Swapping residues in an antibody Fv against a STAS/SEC14 domain protein

A helical glutamate, ringed by the starting antibody's light-chain loops, was the most distinctive residue of this site. The target was a STAS/SEC14 domain-containing protein from Hymenobacteraceae.

Target sequence: MQVGISKHIKISYRKDMQTVIIRWQQPVSFTEFKLNCLAILGMAKENEAASWLLDCRSKGEVTQQESQWLVEEFYPKALQMVAAQLCVAWLLNPRQMQRLQEGETFTALTEPHPNVHRKAFMTEQEAVDWLEHSIEEYACRPKTN

Starting Fv: VH: QVQLQESGPGLVKPSETLSLTCTVSGFSEKFYFDHWVRQAPGKGLEWLGVINIDGTPIYNTPFTSRLTISVDTSKNQFSLKLSSVTAADTAVYYCARYGKRLKQHWGQGTLVTVSS VL: EIVLTQSPDFQSVTPKEKVTITCRASQSVSNRLHWYQQKPDQSPKLLIKHASTLLSGIPSRFSGSGSGTDFTLTINSLEAEDAATYYCQQNQSLPKTFGQGTKLEIK

Predicted structure:
């Protein structure tokens, strides 16, 4: 298990789950958010992990700007660098879940994507169960040579 | 006891749309994936695609322009439509639901013949 | 697309003998290789997942081995009810693909 820690995030790899886990510890700027997401790519590539758990419960809101950047820039880069299929579980607090039902920002983040499979959860156990199942079904595995 | 049953016309004319429905009973897991697999007479298995409860399908590459897989959770059903069929689409069509840890439930299969 | 090639295509076997079926992948599938049994007029049944893990209820005479590109299904003492067609299936990348099948018959 590998762990990265900064004042903004804790990032680790769970080999038993083949999953990179990032936990935001506080709200971050858009610039910081982008750097945090790029750190996911580094750990994912190093550990050949196409399954990710994003614990956003202490991050504050996922903004429209962040959601747009993820879709337009980050996911294409991740698909090129890590795997043809990605499985991403979002762990959200109740307020964030409510905004998912109401807000444009969460709709763009959770909209169907042919290669980036995403789902939001309020409990870690449900997120982990979904990731285990989704790795198998969507083949969320690193590219092979 | 989990049961899956394929239903639909057993004979389809060339160029028309093959349409099948799988009805599921007795299934209780929260997360699952629904698959369609076919087998031409005397041939091997061919994976067609998968859909989850959120309704996002993934299709095998040759079928992306012709295949639609959909769900109707209110009826515990998922469906397959294959457009512009030819004799090469004659096969036994299987539906399957996968639960956790690859626990699989399969229908009996239904033969669909494409013939004038 | 990952191509799986099974060998042999067909085998006639005496009961109680050991049977070995191989599956070769066109590129590495790590351990994401599954084995299915299909009896005549029946749907496929998953026997072994992830190369070597037997599913619940599968007799211990079945075993699987291998990783990467070369995989083997073994039936250590063939029973009459094992007459079937056997398929390997990879789940490393989409699309999911099956081998062409190996038909076992009883002599």
């Amino acid at each position: 298990m590998q762990v990265g820690i900064s004042k903004h995030i804790k990032i680790s790899y769970r080999k038993d789950m083949q999953t990179v886990i990032i936990r935001w510890q506080q709200p971050v700027s858009f610039t910081e958010f982008k750097l945090n997401c790029l750190a996911i790519l580094g750990m994912a590539k190093e550990n050949e992990a196409a399954s990710w758990l994003l614990d956003c419960r202490s991050k504050g809101e996922v903004t429209q700007q962040e959601s747009q950047w993820l879709v337009e820039e980050f996911y294409p880069k991740a698909l090129q660098m890590v795997a043809a299929q990605l499985c991403v579980a979002w762990l959200l607090n109740p307020r964030q879940m409510q905004r998912l039902q109401e807000g444009e920002t969460f709709t763009a983040l959770t909209e169907p994507h042919p290669n980036v499979h995403r789902k939001a959860f309020m409990t870690e156990q449900e997120a982990v169960d979904w990731l285990e199942h989704s790795i198998e079904e969507y083949a969320c595995r690193p590219k092979t040579n | 006891q989990v049961q899956l049953q394929e239903s639909g016309p057993g004979l389809v004319k060339p160029s028309e749309t093959l349409s099948l429905t799988c009805t599921v009973s007795g299934f209780s897991e929260k997360f699952y994936f629904d698959h369609w697999v076919r087998q031409a007479p005397g041939k091997g298995l061919e994976w067609l695609g998968v859909i989850n409860i959120d309704g996002t399908p993934i299709y095998n590459t040759p079928f992306t322009s012709r295949l639609t897989i959909s769900v109707d959770t209110s009826k515990n059903q998922f469906s397959l439509k294959l457009s512009s069929v030819t004799a090469a689409d004659t096969a036994v069509y299987y539906c399957a639901r996968y639960g956790k840890r690859l626990k699989q439930h399969w229908g009996q299969g239904t033969l669909v013949t494409v013939s004038s | 697309e990952i191509v799986l090639t099974q060998s042999p295509d067909f085998q006639s076997v005496t009961p109680k003998e050991k049977v070995t079926i191989t599956c070769r992948a066109s590129q590495s599938v790590s351990n994401r290789l599954h084995w299915y049994q299909q009896k005549p007029d029946q749907s496929p049944k998953l026997l072994i997942k992830h190369a070597s893990t037997l599913l619940s209820g599968i007799p211990s005479r079945f075993s699987g081995s291998g990783s990467g590109t070369d995989f083997t299904l073994t039936i250590n003492s063939l029973e009459a009810e094992d007459a079937a067609t056997y398929y390997c299936q990879q789940n490393q990348s989409l699309p999911k693909t099956f081998g062409q099948g190996t038909k076992l018959e009883i002599k």

Every structure and binding verdict here was computed, not measured. H: and L: mark the binder's heavy and light chains, target residues have no prefix, and numbering is sequential along each chain.

That glutamate, E136, began with a salt bridge to L:R32 and hydrogen bonds to L:H34, L:H50 and L:N91. Along the same acidic helical stretch, E126, D129 and E132 paired with H:K30, H:K100 and H:R101, respectively. Nearby, H:F31 rested against F121 and W130, and H:D54 paired with K119.

1. For the H:G99S plus L:S28N candidate, predicted binding strength held about level. In CDR-H3, serine only grazed H133, as glycine had. In CDR-L1, the asparagine turned a glancing contact with T144 into a backbone hydrogen bond. That bond, at the target's C-terminal end, brought no evident net benefit, and neither swap was kept.

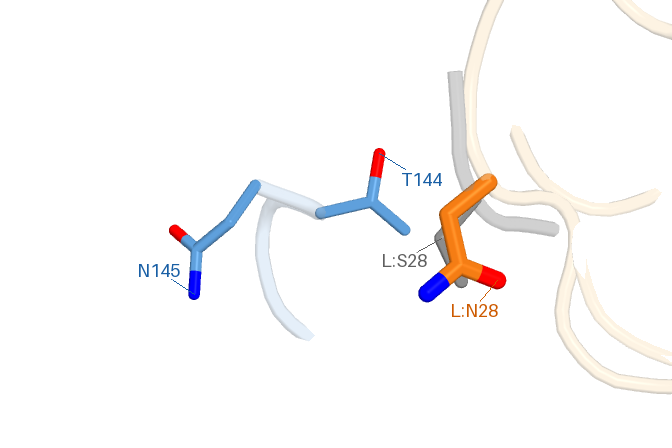
L:S28N beside T144 and N145, with the old side chain gray, the new one orange and target residues blue. In every panel, a dashed line is a polar contact in that particular model; the description keeps to bonds found in a majority of the models.

2. Benchmarked against the running best, H:N52D with H:R101G ranked about equally for predicted binding. The CDR-H2 aspartate kept the hydrogen bond to Y138 and added a salt bridge to K119. Glycine in CDR-H3 gave up the bridge to E132, and H:F31 lost touch with W130. Gains and losses may have cancelled, and the starting design stayed.

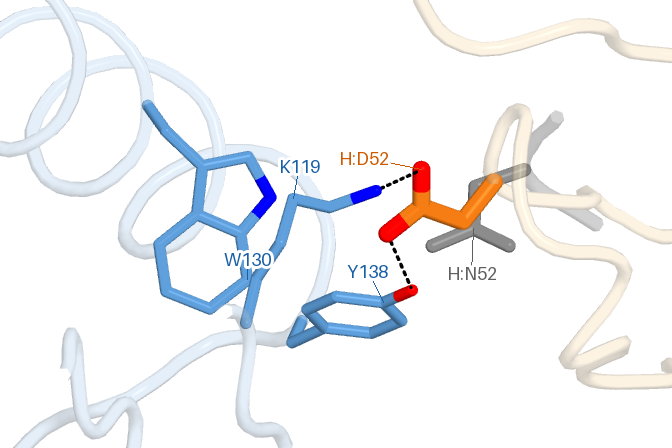
H:N52D with K119, W130 and Y138.

3. As for L:N91K, the binder ended up with worse predicted binding. This CDR-L3 asparagine had hydrogen-bonded to both the backbone and side chain of E136. Lysine instead formed a salt bridge with E137 and a backbone hydrogen bond with R141. A short amide probably fitted beside E136 better than a long cation, despite the acidic surroundings. The swap was dropped.

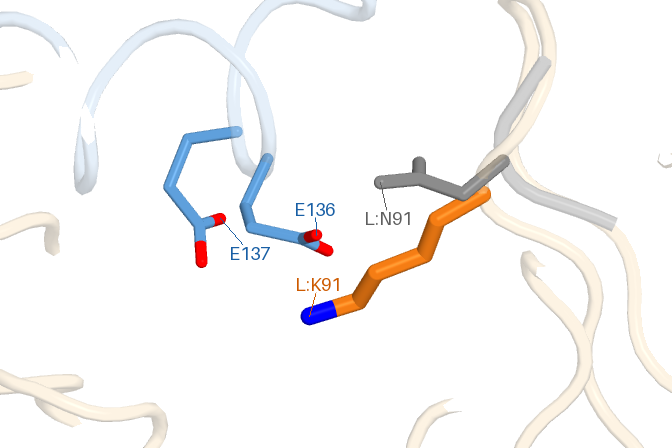
L:N91K with E136 and E137.

4. H:D54P with L:S30Q was predicted to disfavor complex formation strongly, and was discarded. No reliable bound arrangement emerged, so there were no new contacts to read. H:D54 in CDR-H2 had paired with K119, whereas L:S30 in CDR-L1 had no steady partner. Proline removes the charge and restricts the backbone, making it the likelier culprit, though neither swap was tried alone.

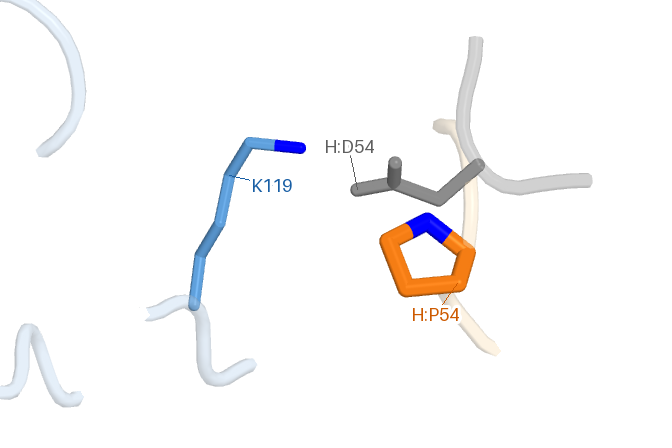
H:D54P with K119.

5. In models of the complex, the H:F31T plus L:N91K candidate bound far less favorably than the running best. It could not be placed on the target with confidence and was set aside. Since L:N91K alone had done less harm, H:F31T in CDR-H1 apparently added to the damage, perhaps because threonine was too small to replace a ring lying against F121 and W130.

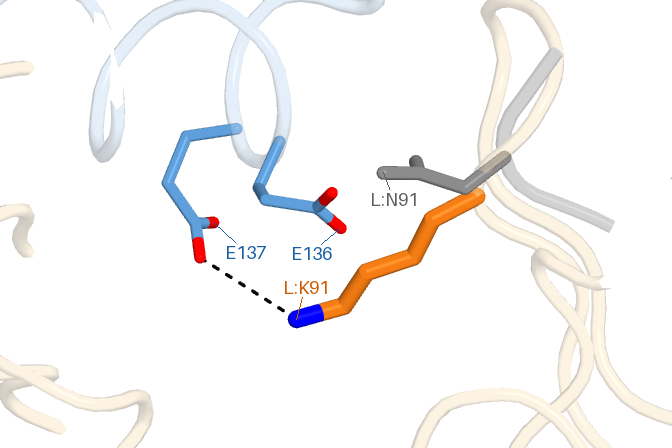
L:N91K near E136 and E137.

6. When the binder took on H:K100Y and L:H50N, its predicted engagement with the target was roughly preserved. In CDR-H3, tyrosine traded the D129 salt bridge for packing against D129 and E132 and a hydrogen bond to E132. In CDR-L2, asparagine only brushed E136, where histidine had hydrogen-bonded, and L:R32 lost its bridge to E136 too. The tyrosine's contacts may have offset those losses. Neither swap was retained.

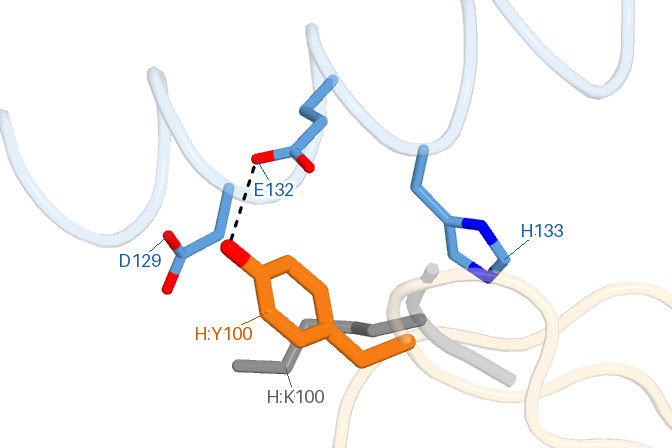
H:K100Y with D129, E132 and H133.

7. For H:G99Q with L:L94R, the computed strength of binding grew, and this candidate became the running best. The CDR-L3 leucine had lain against Q85 and Y138, while arginine stayed against Q85 and hydrogen-bonded to it and to H117. H:Q99 still only skimmed H133. Elsewhere, H:F31 gained packing with K119 and H:K100 with H133, while hydrogen bonds from L:N91 to the E136 side chain and L:K96 to the E137 backbone disappeared. Arginine's long reach to polar strand residues was a plausible explanation, but the swaps were never separated.

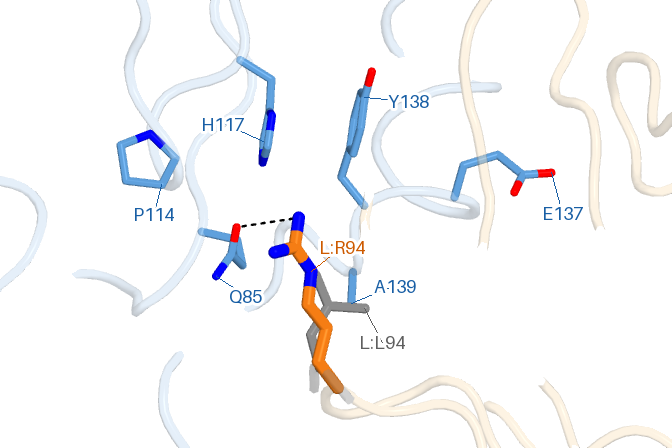
L:L94R with Q85, P114, H117 and Y138.

8. Set against the running best, H:T56R ranked higher for predicted binding and was carried forward. The CDR-H2 threonine had made no steady contact. Arginine sat near R118, a like charge that would normally repel it, and L:R94 lost its hydrogen bond to H117. The gain belonged to this single swap, but the contacts did not explain it.

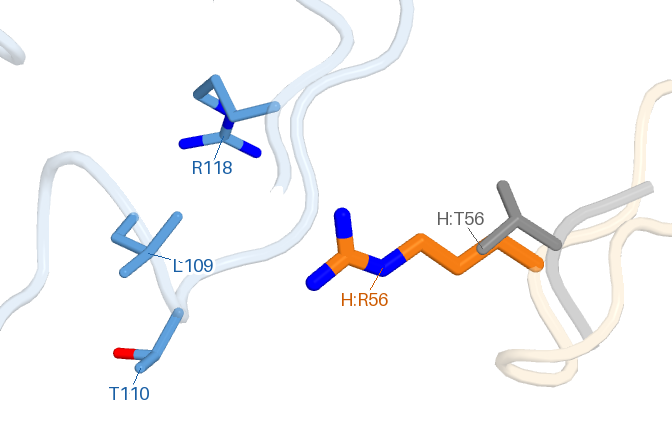
H:T56R with L109, T110 and R118.

9. With H:F31T and H:K100G, the binder ended up far worse in predicted binding, and no trustworthy complex was obtained. The phenylalanine had been nestled against K119, F121 and W130, and the lysine against H133. Shrinking both side chains probably stripped too much contact surface from CDR-H1 and CDR-H3 at once. The pair was rejected.

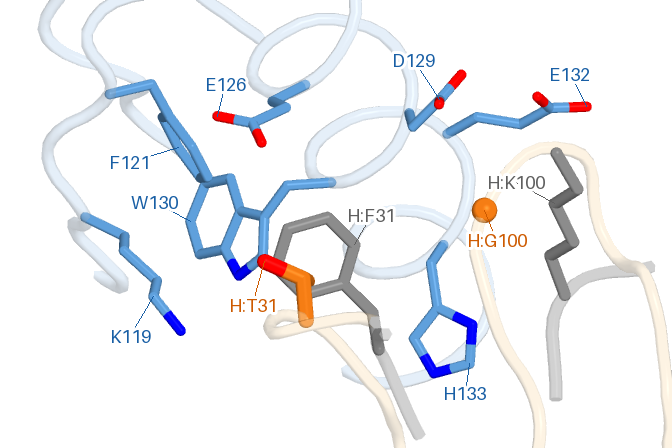
H:F31T and H:K100G with K119, F121, D129, W130 and H133.

10. H:F31Q with L:Q92N likely disfavored complex formation, according to the prediction, and was not kept. Glutamine held on to W130 but lost the ring's contacts with K119 and F121, and the bridge from H:D54 to K119 vanished as well. In CDR-L3, L:N92 exchanged packing against T144 for a hydrogen bond to R141. The loosening around K119 may have outweighed the new contacts.

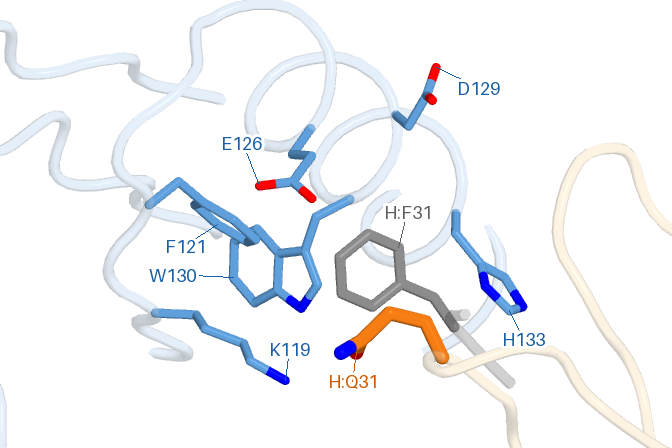
H:F31Q with K119, F121 and W130.

11. In the modelled complex, H:R101G bound far less favorably than the running best and was dropped. Glycine lost the E132 salt bridge and made no steady contact. L:R32 also lost its bridge to E136, and packing of H:Y98 with E137 and L:Q92 with T144 disappeared, although H:R56 found new contacts. The same swap had been tolerated in candidate 2, so its cost apparently depended on context, whether the accompanying H:N52D there or the swaps adopted since.

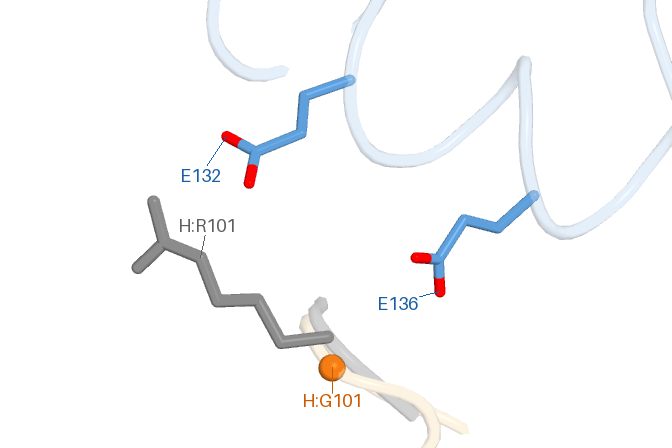
H:R101G with E132 and E136.

12. Once the binder took on H:N52D and L:Q92N, its predicted engagement was enhanced, and both swaps joined the running best. H:D52 kept the hydrogen bond to Y138, this time without a K119 salt bridge. L:N92 again left T144 to hydrogen-bond with R141. H:R56 gained a hydrogen bond to the R118 backbone, and L:R94 regained H117. Each swap had appeared earlier in a pair that brought no gain, so the benefit may have come from this particular polar network.

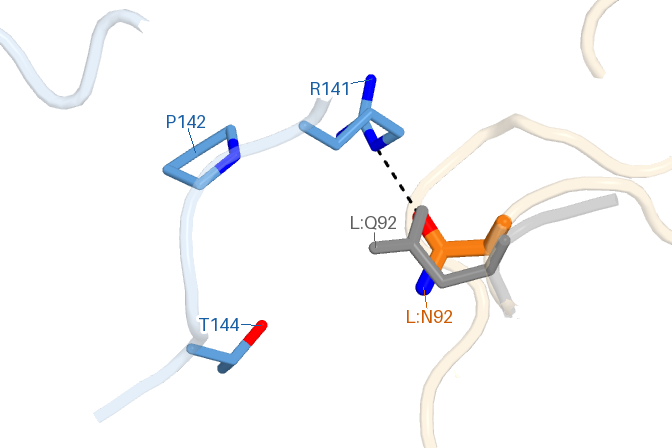
L:Q92N with R141, P142 and T144.

13. For H:F31Q alone, predicted binding strength stayed about the same, and phenylalanine remained in the running best. Glutamine kept W130 but gave up K119, F121 and E126. Hydrogen bonds from H:D52 to Y138 and L:R94 to H117 were lost, while H:Q99 gained a backbone hydrogen bond with H133. Unlike in candidate 10, the bridge from H:D54 to K119 survived, which might explain why the ring was dispensable here.

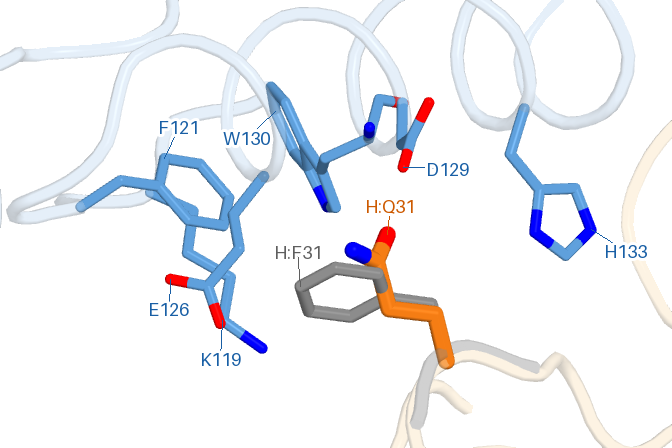
H:F31Q with K119, F121, E126 and W130.

14. Compared with the running best, H:K100G ranked lower for predicted binding and was not adopted. Lysine had formed a salt bridge with D129 and leaned on H133, whereas glycine hardly reached H133. Together with the tyrosine tolerated in candidate 6, this suggested that the position needed a side chain long enough to meet the helix, though not necessarily a charged one.

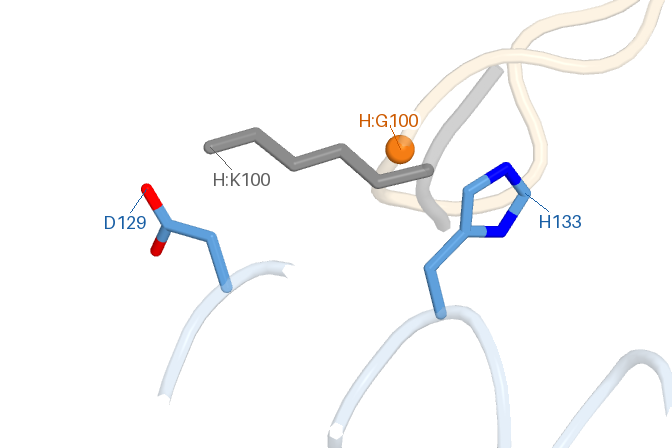
H:K100G with D129 and H133.

The overall best was candidate 12, which carried H:N52D, H:T56R, H:G99Q, L:Q92N and L:L94R. Its predicted binding was far better than the starting design's, and its interface was modelled with confidence.

Final Fv: VH: QVQLQESGPGLVKPSETLSLTCTVSGFSEKFYFDHWVRQAPGKGLEWLGVIDIDGRPIYNTPFTSRLTISVDTSKNQFSLKLSSVTAADTAVYYCARYQKRLKQHWGQGTLVTVSS VL: EIVLTQSPDFQSVTPKEKVTITCRASQSVSNRLHWYQQKPDQSPKLLIKHASTLLSGIPSRFSGSGSGTDFTLTINSLEAEDAATYYCQQNNSRPKTFGQGTKLEIK

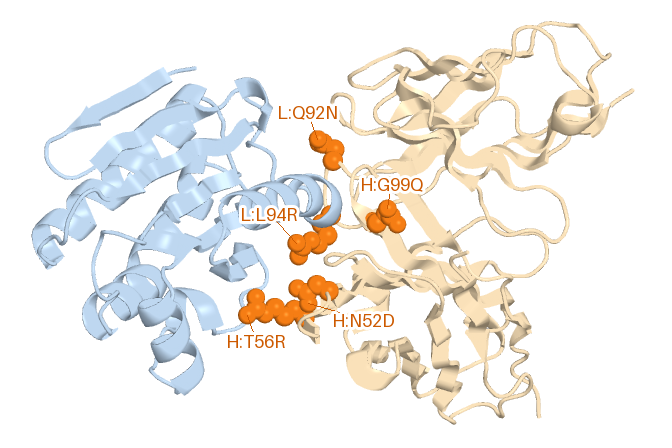
The final complex, with the target pale blue, the binder pale orange and side chains that differ from the start as orange spheres.

Overall, the predictions favored a binder that met the acidic helix with long basic side chains and hydrogen-bond donors. H:K30, H:K100, H:R101, L:R32 and L:K96 paired with E126, D129, E132, E136 and E137, respectively. L:H34, L:H50 and the short amide of L:N91 surrounded E136, while H:F33 and H:I58 supplied hydrophobic packing against Y138. Several of these positions were never varied, so their roles rested on modelled contacts alone.

Beside the helix, the predictions favored an acid at H:D54 facing K119, arginine at H:R56 near the R118 backbone, and a ring at H:F31 against F121 and W130, although glutamine sufficed there in the final background. A long donor at L:R94 for Q85 and H117, and short polar groups at H:D52 for Y138 and L:N92 for R141, were supported only as members of pairs. The changes they argued against were glycine at H:K100 or H:R101 in the improved designs, lysine at L:N91, and the combinations containing H:D54P or H:F31T.